A walk through one minibinder design run against an OsmC-like protein

The target is an OsmC-like protein from Pseudomonadota, possibly a single domain of it.

Target sequence: MIMPGPETIRPALCERDARIRDNQNRVIANMVAVPEPARSTIVTTGRVGEGLACTVTQGRFETRMDLGPGMGGDASAPSPGFYARAAIAGCVAIAVKMTAARSGLSFREVNVEVATDFDDSALFGLGNASAAPTETRLTIRIDSDEPRAEIDRLVARTLEMDPWFLALRDPQVVVVTVA
Starting binder, 69 residues: SVYYDIVLKEEKDEDGNEVRTVRTRKFDDEDEGLEEFLKELERRNREAKKRREKLAKLIKDGDPDNMFP

The predicted pose of the binder on its target:
């Protein structure tokens, strides 16, 4: 957590941001005191039966995915790519906002746009390109009166601790089992 | 406003190995490059949309933003 410098008199965070800070500082204190429970495994399941429509579940939550009719889907729900980009955009936006709150920085808005480039023919093994995005671009816009140097430092630190940004940037251990 | 342009790209190093690189550009409202960056972003998004729309027509898909995984 980054604290504001002692040499400045900062306006109090709005009540909503103060609540984020206070709740998260309580979580941090608990994790420092009792570290073992912070280790977790989270399971999400996707099921496809007829067609390409997919039901995705995690505990009490459920959503759907599909593809367009040109690919033989029913266009009944957003594609997996929508959710993948949403996960990055949302994770980074939330992480920037919550880290700002813990650091005493007031941001009026955090906007994150995520673009992914593909060679879609690779879905079918055509050509030699990987089906993974060839490039991913994030555009982060922060509307704030805080000094630029403090915003820069906060963003850099946030990205070092953002799990779904790190999953894009760093190699992952992946184990695949086919039953 | 302050803008951060973060690009993650697969490239080859000087030995020909595949590596993932991260490049960051930073702009605020006073930086000379901001206008050019925003125009570049808009142009890339517009051109990408045109390509998606063309493919959607060829494969008879009414939702160009949701065709593939």
């Amino acid at each position: 957590m980054i604290m504001p410098g002692p040499e400045t008199i900062r306006p109090a965070l709005c009540e909503r941001d103060a609540r984020i800070r206070d709740n998260q500082n309580r979580v941090i204190a608990n994790m420092v005191a009792v570290p073992e429970p912070a280790r977790s495994t989270i399971v999400t399941t996707g099921r496809v039966g007829e067609g390409l429509a997919c039901t995705v579940t995690q505990g009490r939550f459920e959503t759907r995915m599909d593809l367009g009719p040109g690919m033989g889907g029913d266009a009944s729900a957003p594609s997996p790519g929508f959710y993948a980009r949403a996960a990055i955009a949302g994770c980074v936006a939330i992480a920037v906002k919550m880290t700002a709150a813990r650091s005493g920085l007031s941001f009026r808005e955090v906007n994150v746009e995520v673009a992914t480039d593909f060679d879609d023919s690779a879905l079918f093994g055509l050509g030699n390109a990987s089906a993974a995005p060839t490039e991913t671009r994030l555009t982060i816009r922060i509307d704030s009166d805080e000094p630029r140097a403090e915003i820069d430092r906060l963003v850099a630190r946030t990205l070092e601790m953002d799990p779904w940004f790190l999953a894009l940037r760093d190699p992952q251990v992946v184990v695949v089992t086919v039953a | 406003s302050v803008y951060y342009d973060i690009v993650l790209k697969e490239e080859k190093d000087e030995d020909g190995n595949e590596v993932r690189t991260v490049r960051t550009r930073k702009f605020d409202d006073e930086d000379e490059g901001l206008e050019e960056f925003l125009k570049e972003l808009e142009r890339r998004n517009r051109e990408a949309k045109k390509r998606r729309e063309k493919l959607a027509k060829l494969i008879k898909d009414g939702d160009p933003d949701n065709m593939f995984p």

Both the structures and the binding effects described here were predicted by computation; none was measured in a laboratory.

1. The starting design served as the first baseline. This candidate carried arginine in place of Tyr4 and leucine in place of Phe37. Tyr4, on the binder's first strand, paired backbone to backbone with target Ile140, packed on Ile140, Ile151, Asp152 and Val155, and hydrogen-bonded to Asp152. Phe37, on the helix, packed on target Thr139. Under this pair of replacements, predicted affinity for the target went down sharply, and the baseline stood. The model found no dependable placement for the candidate, so its new contacts cannot be read. A likely reason is that arginine put a charge where an aromatic ring had been packed, though the change at Phe37 came along with it.

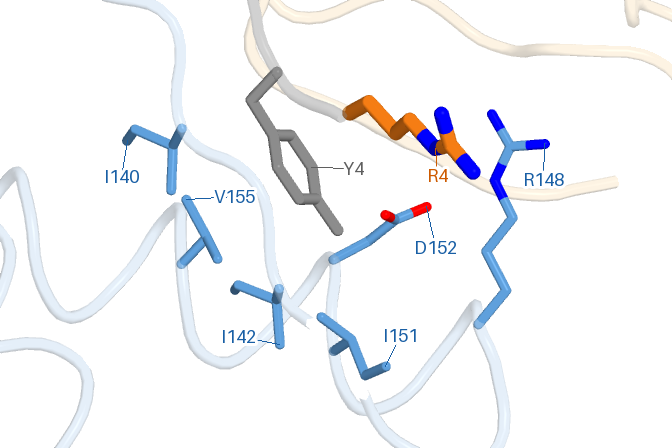
Arginine in place of Tyr4, laid onto the earlier design's pose, with the old side chain in gray, the new one in orange and target residues, including Ile140, Ile151, Asp152 and Val155, in blue. In every panel, a dashed line is a polar contact in that particular model; a bond that most other predictions lack is treated as absent in the text.

2. The next candidate had isoleucine in place of Val7 and tyrosine in place of Lys26. Val7, on the first strand, packed on target Glu135 and Arg137. Lys26, on the second strand, used its backbone to hydrogen-bond to target Arg148. With both replacements made, binding was expected to decrease relative to the baseline, which was kept. Ile7 held the same two neighbors, while Tyr26 made only slight contact with Arg148. Elsewhere, the binder's Leu41 lost its packing on Thr139, and Arg44 lost its salt bridge with Glu135 and its packing on Arg137. These scattered losses may account for the drop, but neither replacement was isolated.

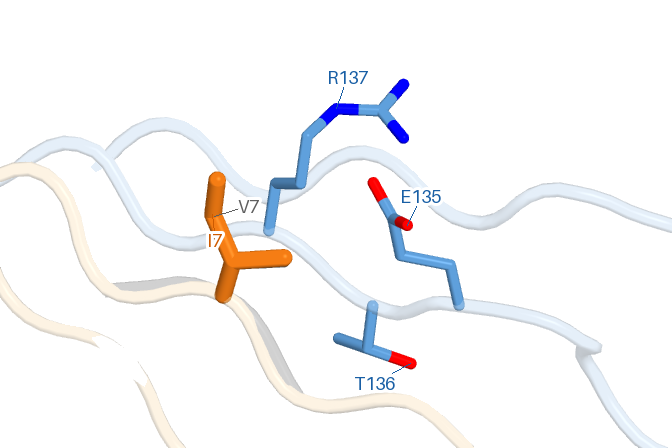
Isoleucine in place of Val7, with target Glu135, Thr136 and Arg137.

3. This candidate combined serine in place of Ile6, tyrosine in place of Phe27 and asparagine in place of Asp28. Ile6, on the first strand, paired through its backbone with target Leu138 and packed on Phe165. On the second strand, Phe27 lightly touched target Arg148, and Asp28 formed a salt bridge with that same arginine. The modelled interaction lost a great deal of strength against the baseline, which remained in place. No trustworthy arrangement at the interface emerged. Asparagine has no charge to offer Arg148, and serine is smaller and more polar than isoleucine; either could have contributed.

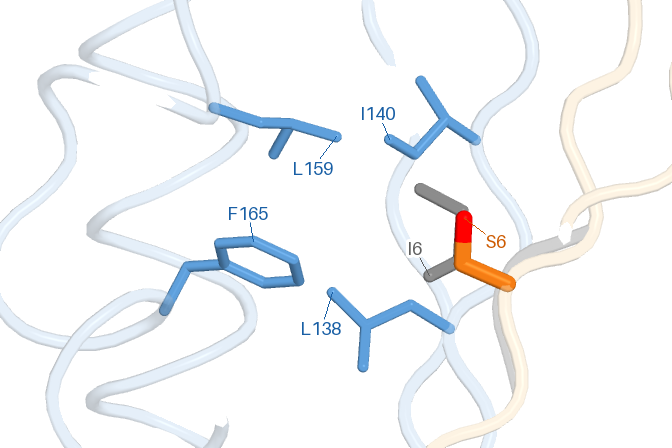
Serine in place of Ile6, with target Leu138, Ile140, Leu159 and Phe165.

4. Here tryptophan stood in place of Tyr3 and arginine in place of Asn45. Tyr3, on the first strand, packed on target Arg141; Asn45, on the helix, hydrogen-bonded to target Glu113. Under these replacements, predicted affinity for the target went up, and the candidate became the new baseline. Trp3 packed on Thr139 as well as Arg141, and Arg45 formed a salt bridge with Glu113. Some contacts were lost: Leu41 with Thr139, Arg44 with Glu135, and Asn66 with Ser79. A larger aromatic surface and a new pairing of opposite charges probably outweighed them, in shares that cannot be separated.

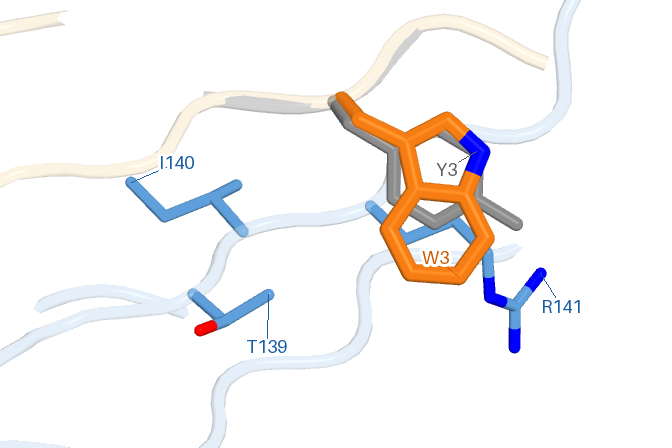
Tryptophan in place of Tyr3, with target Thr139, Ile140 and Arg141.

5. Built on that new baseline, this candidate had asparagine in place of Lys26 and valine in place of Ile59. Lys26 now only grazed target Arg148 and Asp152, while Ile59, on the helix, packed on target Gly70. With the two replacements made, binding was expected to stay level with the baseline, which was retained. Asn26 hydrogen-bonded to Arg148, and Val59 made only light contact with Gly70. Val2 gained packing on Arg148, while Arg20 lost its packing on Arg169. The small gains and losses seem to have balanced.

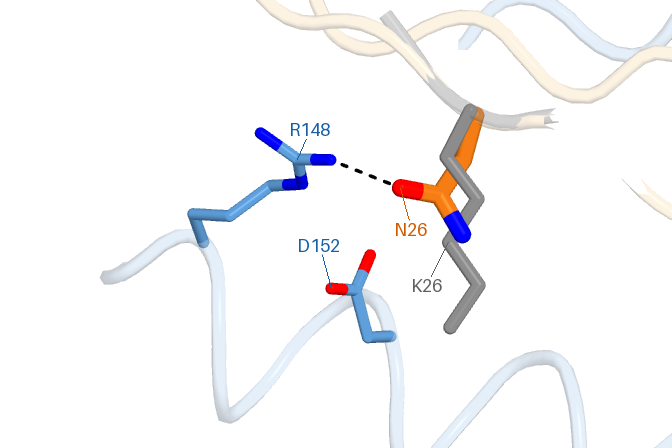
Asparagine in place of Lys26, with target Arg148 and Asp152.

6. Three replacements came together: arginine in place of Ser1, leucine in place of Lys9 and threonine in place of Leu41. Ser1, at the start of the chain, packed on target Arg141; Lys9, on the first strand, packed on Glu135; Leu41, on the helix, lightly touched Glu113 and Thr139. The predicted interaction lost strength against the baseline, which was left unchanged. Arg1 packed on Asp143 instead, Leu9 still packed on Glu135, and Thr41 had no lasting contact. Arg44 regained a salt bridge with Glu135. One possible reason is that leucine gave up a positive charge beside the negative Glu135.

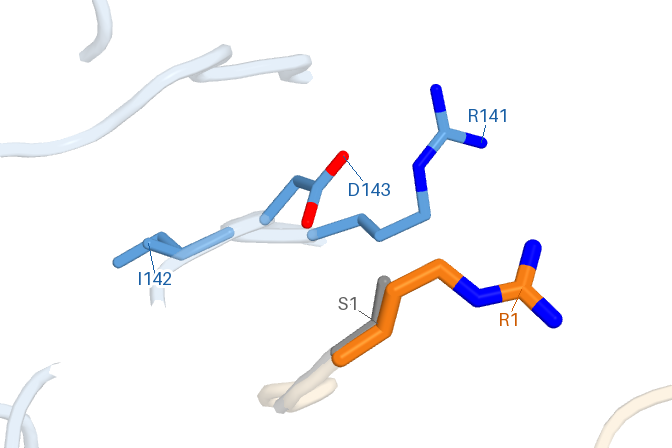
Arginine in place of Ser1, with target Arg141, Ile142 and Asp143.

7. In the binder's tail loop, phenylalanine took the place of Met67 and serine the place of Pro69. Met67 paired through its backbone with target Gly68, and Pro69 packed on Leu67, Pro80 and Leu123. Under these replacements, modelled affinity for the target went up, and the candidate became the baseline. Phe67 packed on Met71, Asp120 and Leu123, and its backbone hydrogen-bonded to Ser79. Ser69 packed on Phe118 and hydrogen-bonded to Asp120. The neighboring Phe68 gained packing on Leu67 and Pro80 and a backbone pairing with Gly81, while Ile59 and Asn66 lost some contacts. The added aromatic packing is a reasonable explanation, though the two changes were not tested apart.

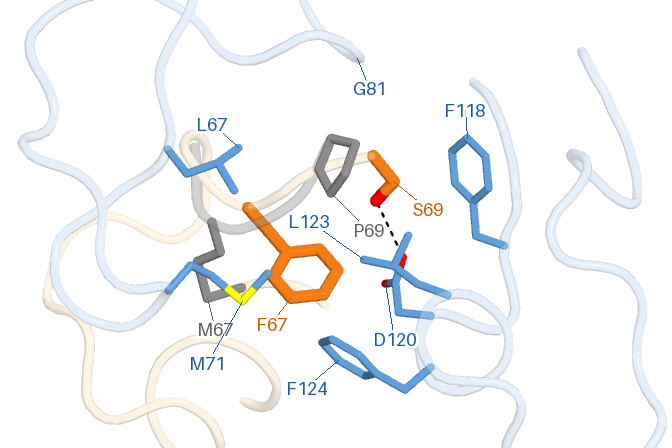
Phenylalanine in place of Met67 and serine in place of Pro69, with target residues including Met71, Phe118, Asp120 and Leu123.

8. This candidate had serine in place of Tyr4 and phenylalanine in place of Leu55. Tyr4 still had the backbone pairing, packing and Asp152 hydrogen bonds described in the first trial; Leu55, on the helix, barely met target Asp120. With both replacements made, binding was expected to decrease greatly relative to the baseline, which was kept. Ser4 preserved only the backbone pairing with Ile140. Phe55 packed on Asp120 and Lys26 on Asp152, but Asp61 lost its hydrogen bond to the backbone of Gly70, and Phe67 its bond to Ser79. The likeliest cause is the loss of tyrosine's large side chain.

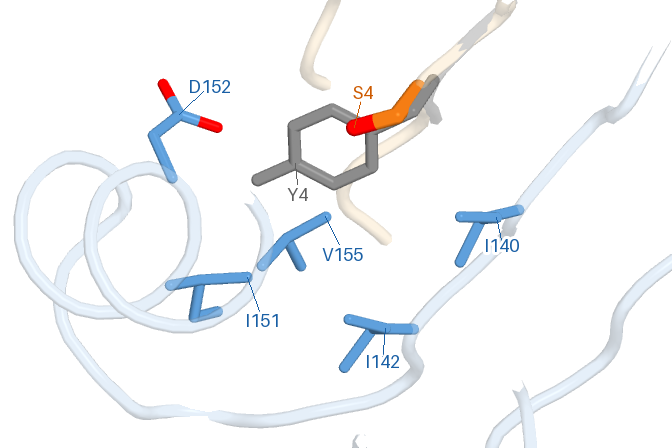
Serine in place of Tyr4, with target Ile140, Ile142, Ile151, Asp152 and Val155.

9. On the second strand, glutamate replaced Arg20 and glutamine replaced Phe27. Arg20's side chain hydrogen-bonded to the backbone of target Leu168, and Phe27 lightly touched Arg148. The modelled interaction lost much of its strength against the baseline, which stayed as it was. Glu20 packed on Arg169, an apparently suitable partner for its charge, while Gln27 had no stable contact. Asp61 again lost its hydrogen bond to Gly70. These contacts do not explain so large a fall.

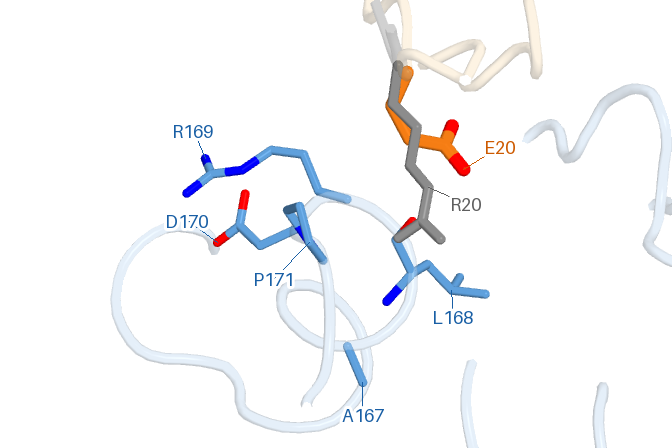
Glutamate in place of Arg20, with target Ala167, Leu168, Arg169, Asp170 and Pro171.

10. This candidate carried arginine in place of Ile6, asparagine in place of Leu8 and isoleucine in place of Phe68. Ile6 paired with target Leu138 and packed on Phe165. Leu8, also on the first strand, paired with Thr136 and packed on it, Phe165, Leu168 and Arg169. Phe68, in the tail loop, packed on Leu67, Pro80 and Leu123 and paired with Gly81. Under the three replacements, predicted affinity for the target went down by a large margin, and the baseline held. The binder's position could not be modelled with confidence. Placing polar or charged groups where two greasy side chains had packed is a probable cause, but the trial cannot divide the blame.

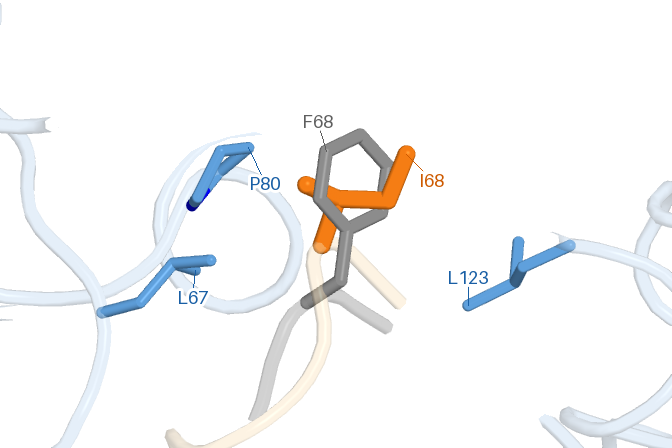
Isoleucine in place of Phe68, with target Leu67, Pro80 and Leu123.

11. Leucine was put in place of Tyr4 and tyrosine in place of Arg52. Tyr4 had kept its full set of contacts, and Arg52, on the helix, formed a salt bridge with target Asp120 while lying near the like-charged Arg85. With this pair in place, binding was expected to decrease heavily relative to the baseline, which was not replaced. Once more the prediction gave no reliable pose. Leucine is greasy but cannot make tyrosine's side-chain hydrogen bonds, and Tyr52 lacks the charge that paired with Asp120; both may matter.

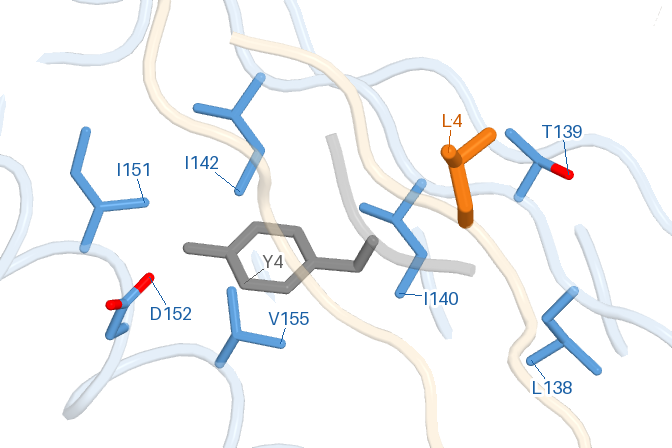
Leucine in place of Tyr4, laid onto the earlier design's pose, with target residues including Ile140, Ile151, Asp152 and Val155.

12. Asparagine was placed at two helix positions, in place of Arg45 and of Ile59, and tyrosine in place of Asn66 in the tail loop. Arg45 held its salt bridge with target Glu113, Ile59 lightly touched Gly70 and Met71, and Asn66 paired through its backbone with Gly68. The predicted interaction lost strength against the baseline, which was carried on. Asn45 kept a hydrogen bond to Glu113, Asn59 packed on Gly70, and Tyr66 kept its pairing while packing on Gly68, Ala75 and Ala77. Leu41 regained Thr139, but Phe67 lost Leu123. Losing the charge at position 45 may have contributed.

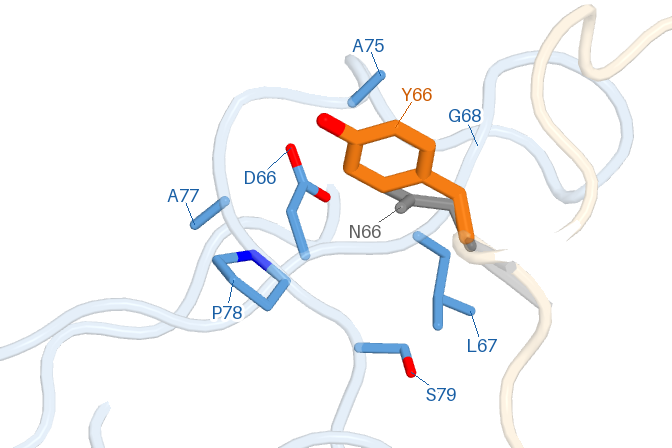
Tyrosine in place of Asn66, with target residues including Gly68, Ala75, Ala77, Pro78 and Ser79.

13. This candidate had serine in place of Val7, proline in place of Arg20 and leucine in place of Asn66. Val7 packed on target Glu135 and Arg137, Arg20 hydrogen-bonded to the backbone of Leu168, and Asn66 paired with Gly68. Under these replacements, computed affinity for the target went up, and the candidate became the baseline. Ser7 hydrogen-bonded to Glu135, Pro20 only brushed Arg169, and Leu66 kept its pairing while packing on Gly68 and Ala75. Ile6 lost its packing on Phe165, and Arg44 its packing on Arg137. Leucine's greasy contact and serine's polar one may both have helped.

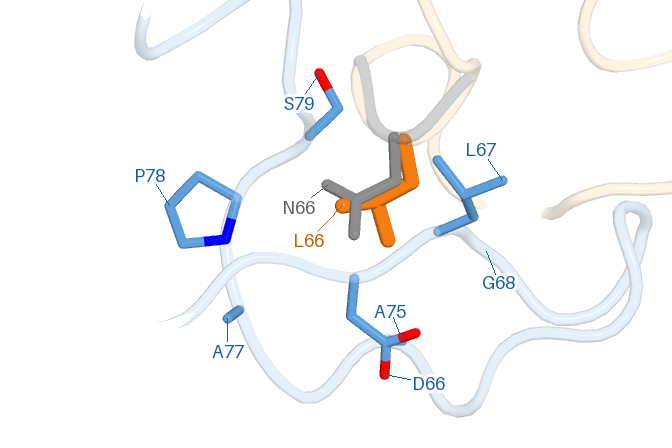
Leucine in place of Asn66, with target residues including Gly68, Ala75, Ala77, Pro78 and Ser79.

14. Here glutamine stood in place of Ser1 and glutamate in place of Arg44. Ser1 packed on target Arg141, while Arg44, on the helix, lay near the like-charged Arg137. With the two replacements made, binding was expected to decrease relative to the baseline, which was kept. Yet Gln1 hydrogen-bonded to Arg141 and packed on it and Asp143, and Glu44 formed a salt bridge with Arg137. Leu66 also gained packing on Pro78. Against this, Asp61 lost its packing on Gly68 and its hydrogen bond to Gly70. The local contacts looked better, so the drop remains largely unexplained.

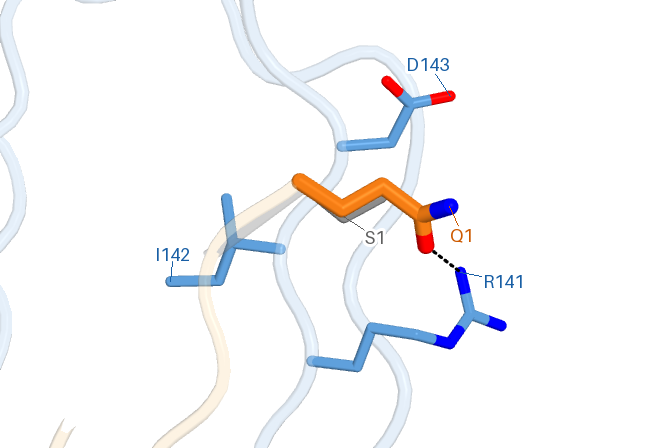
Glutamine in place of Ser1, with target Arg141, Ile142 and Asp143.

15. Serine was introduced in place of Leu8 and glutamine in place of Lys60. Leu8 paired with target Thr136 and packed on Thr136, Phe165, Leu168 and Arg169; Lys60, in the loop after the helix, barely reached Gly70. The modelled interaction lost a large part of its strength against the baseline, which stayed in place. Ser8 kept the backbone pairing but none of the packing, and Gln60 touched Gly70 as faintly as before. Asp5 gained a hydrogen bond to Thr139, while Ser7 lost its bond to Glu135 and Arg52 its salt bridge with Asp120. The missing greasy side chain at position 8 is the probable main cause.

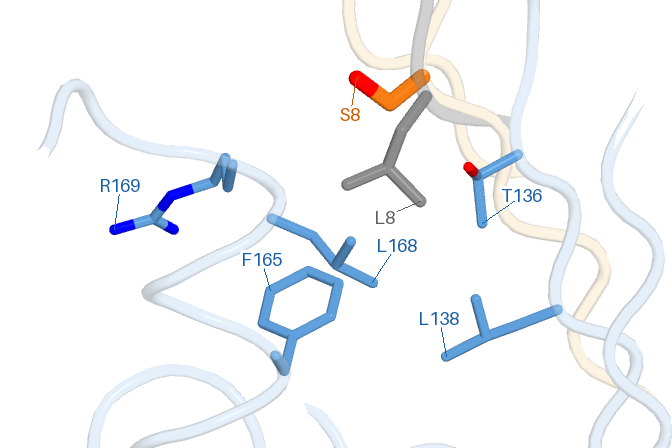
Serine in place of Leu8, with target Thr136, Leu138, Phe165, Leu168 and Arg169.

The best design overall was the candidate from trial 13, predicted to bind far more strongly than the starting design.

Final sequence: SVWYDISLKEEKDEDGNEVPTVRTRKFDDEDEGLEEFLKELERRRREAKKRREKLAKLIKDGDPDLFFS

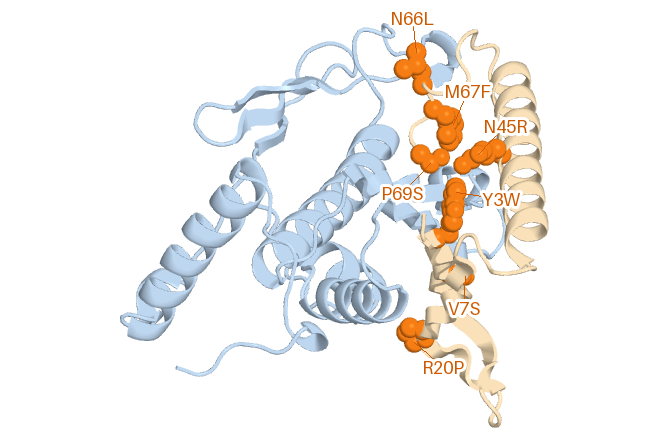
The whole final complex, with the target in pale blue, the binder in pale orange and the side chains that differ from the start as orange spheres.

What this target wants from a binder

The predictions favor a first strand that pairs with the target's backbone and also brings the right side chains. Position 4 calls for tyrosine: arginine, serine and leucine all came with large losses, though never alone. Position 8 needs a greasy side chain such as leucine, since serine kept the pairing and still fared badly. Isoleucine is the safer choice at position 6, where serine and arginine both appeared in failed combinations. Tryptophan at position 3 and serine at position 7 belonged to improved designs.

Charge should match the target's: arginine at position 45 faces Glu113, and aspartate at position 28 faces Arg148. A good charge pair is no guarantee, however, as glutamate at positions 20 and 44 showed. In the tail loop, the predictions favor leucine at 66, phenylalanine at 67 and 68, and serine at 69. Position 26 seems more forgiving, since asparagine there changed little. Above all, avoid putting small, polar or charged side chains where Tyr4 and Leu8 pack. Because every trial combined replacements, the credit given to any single position remains provisional.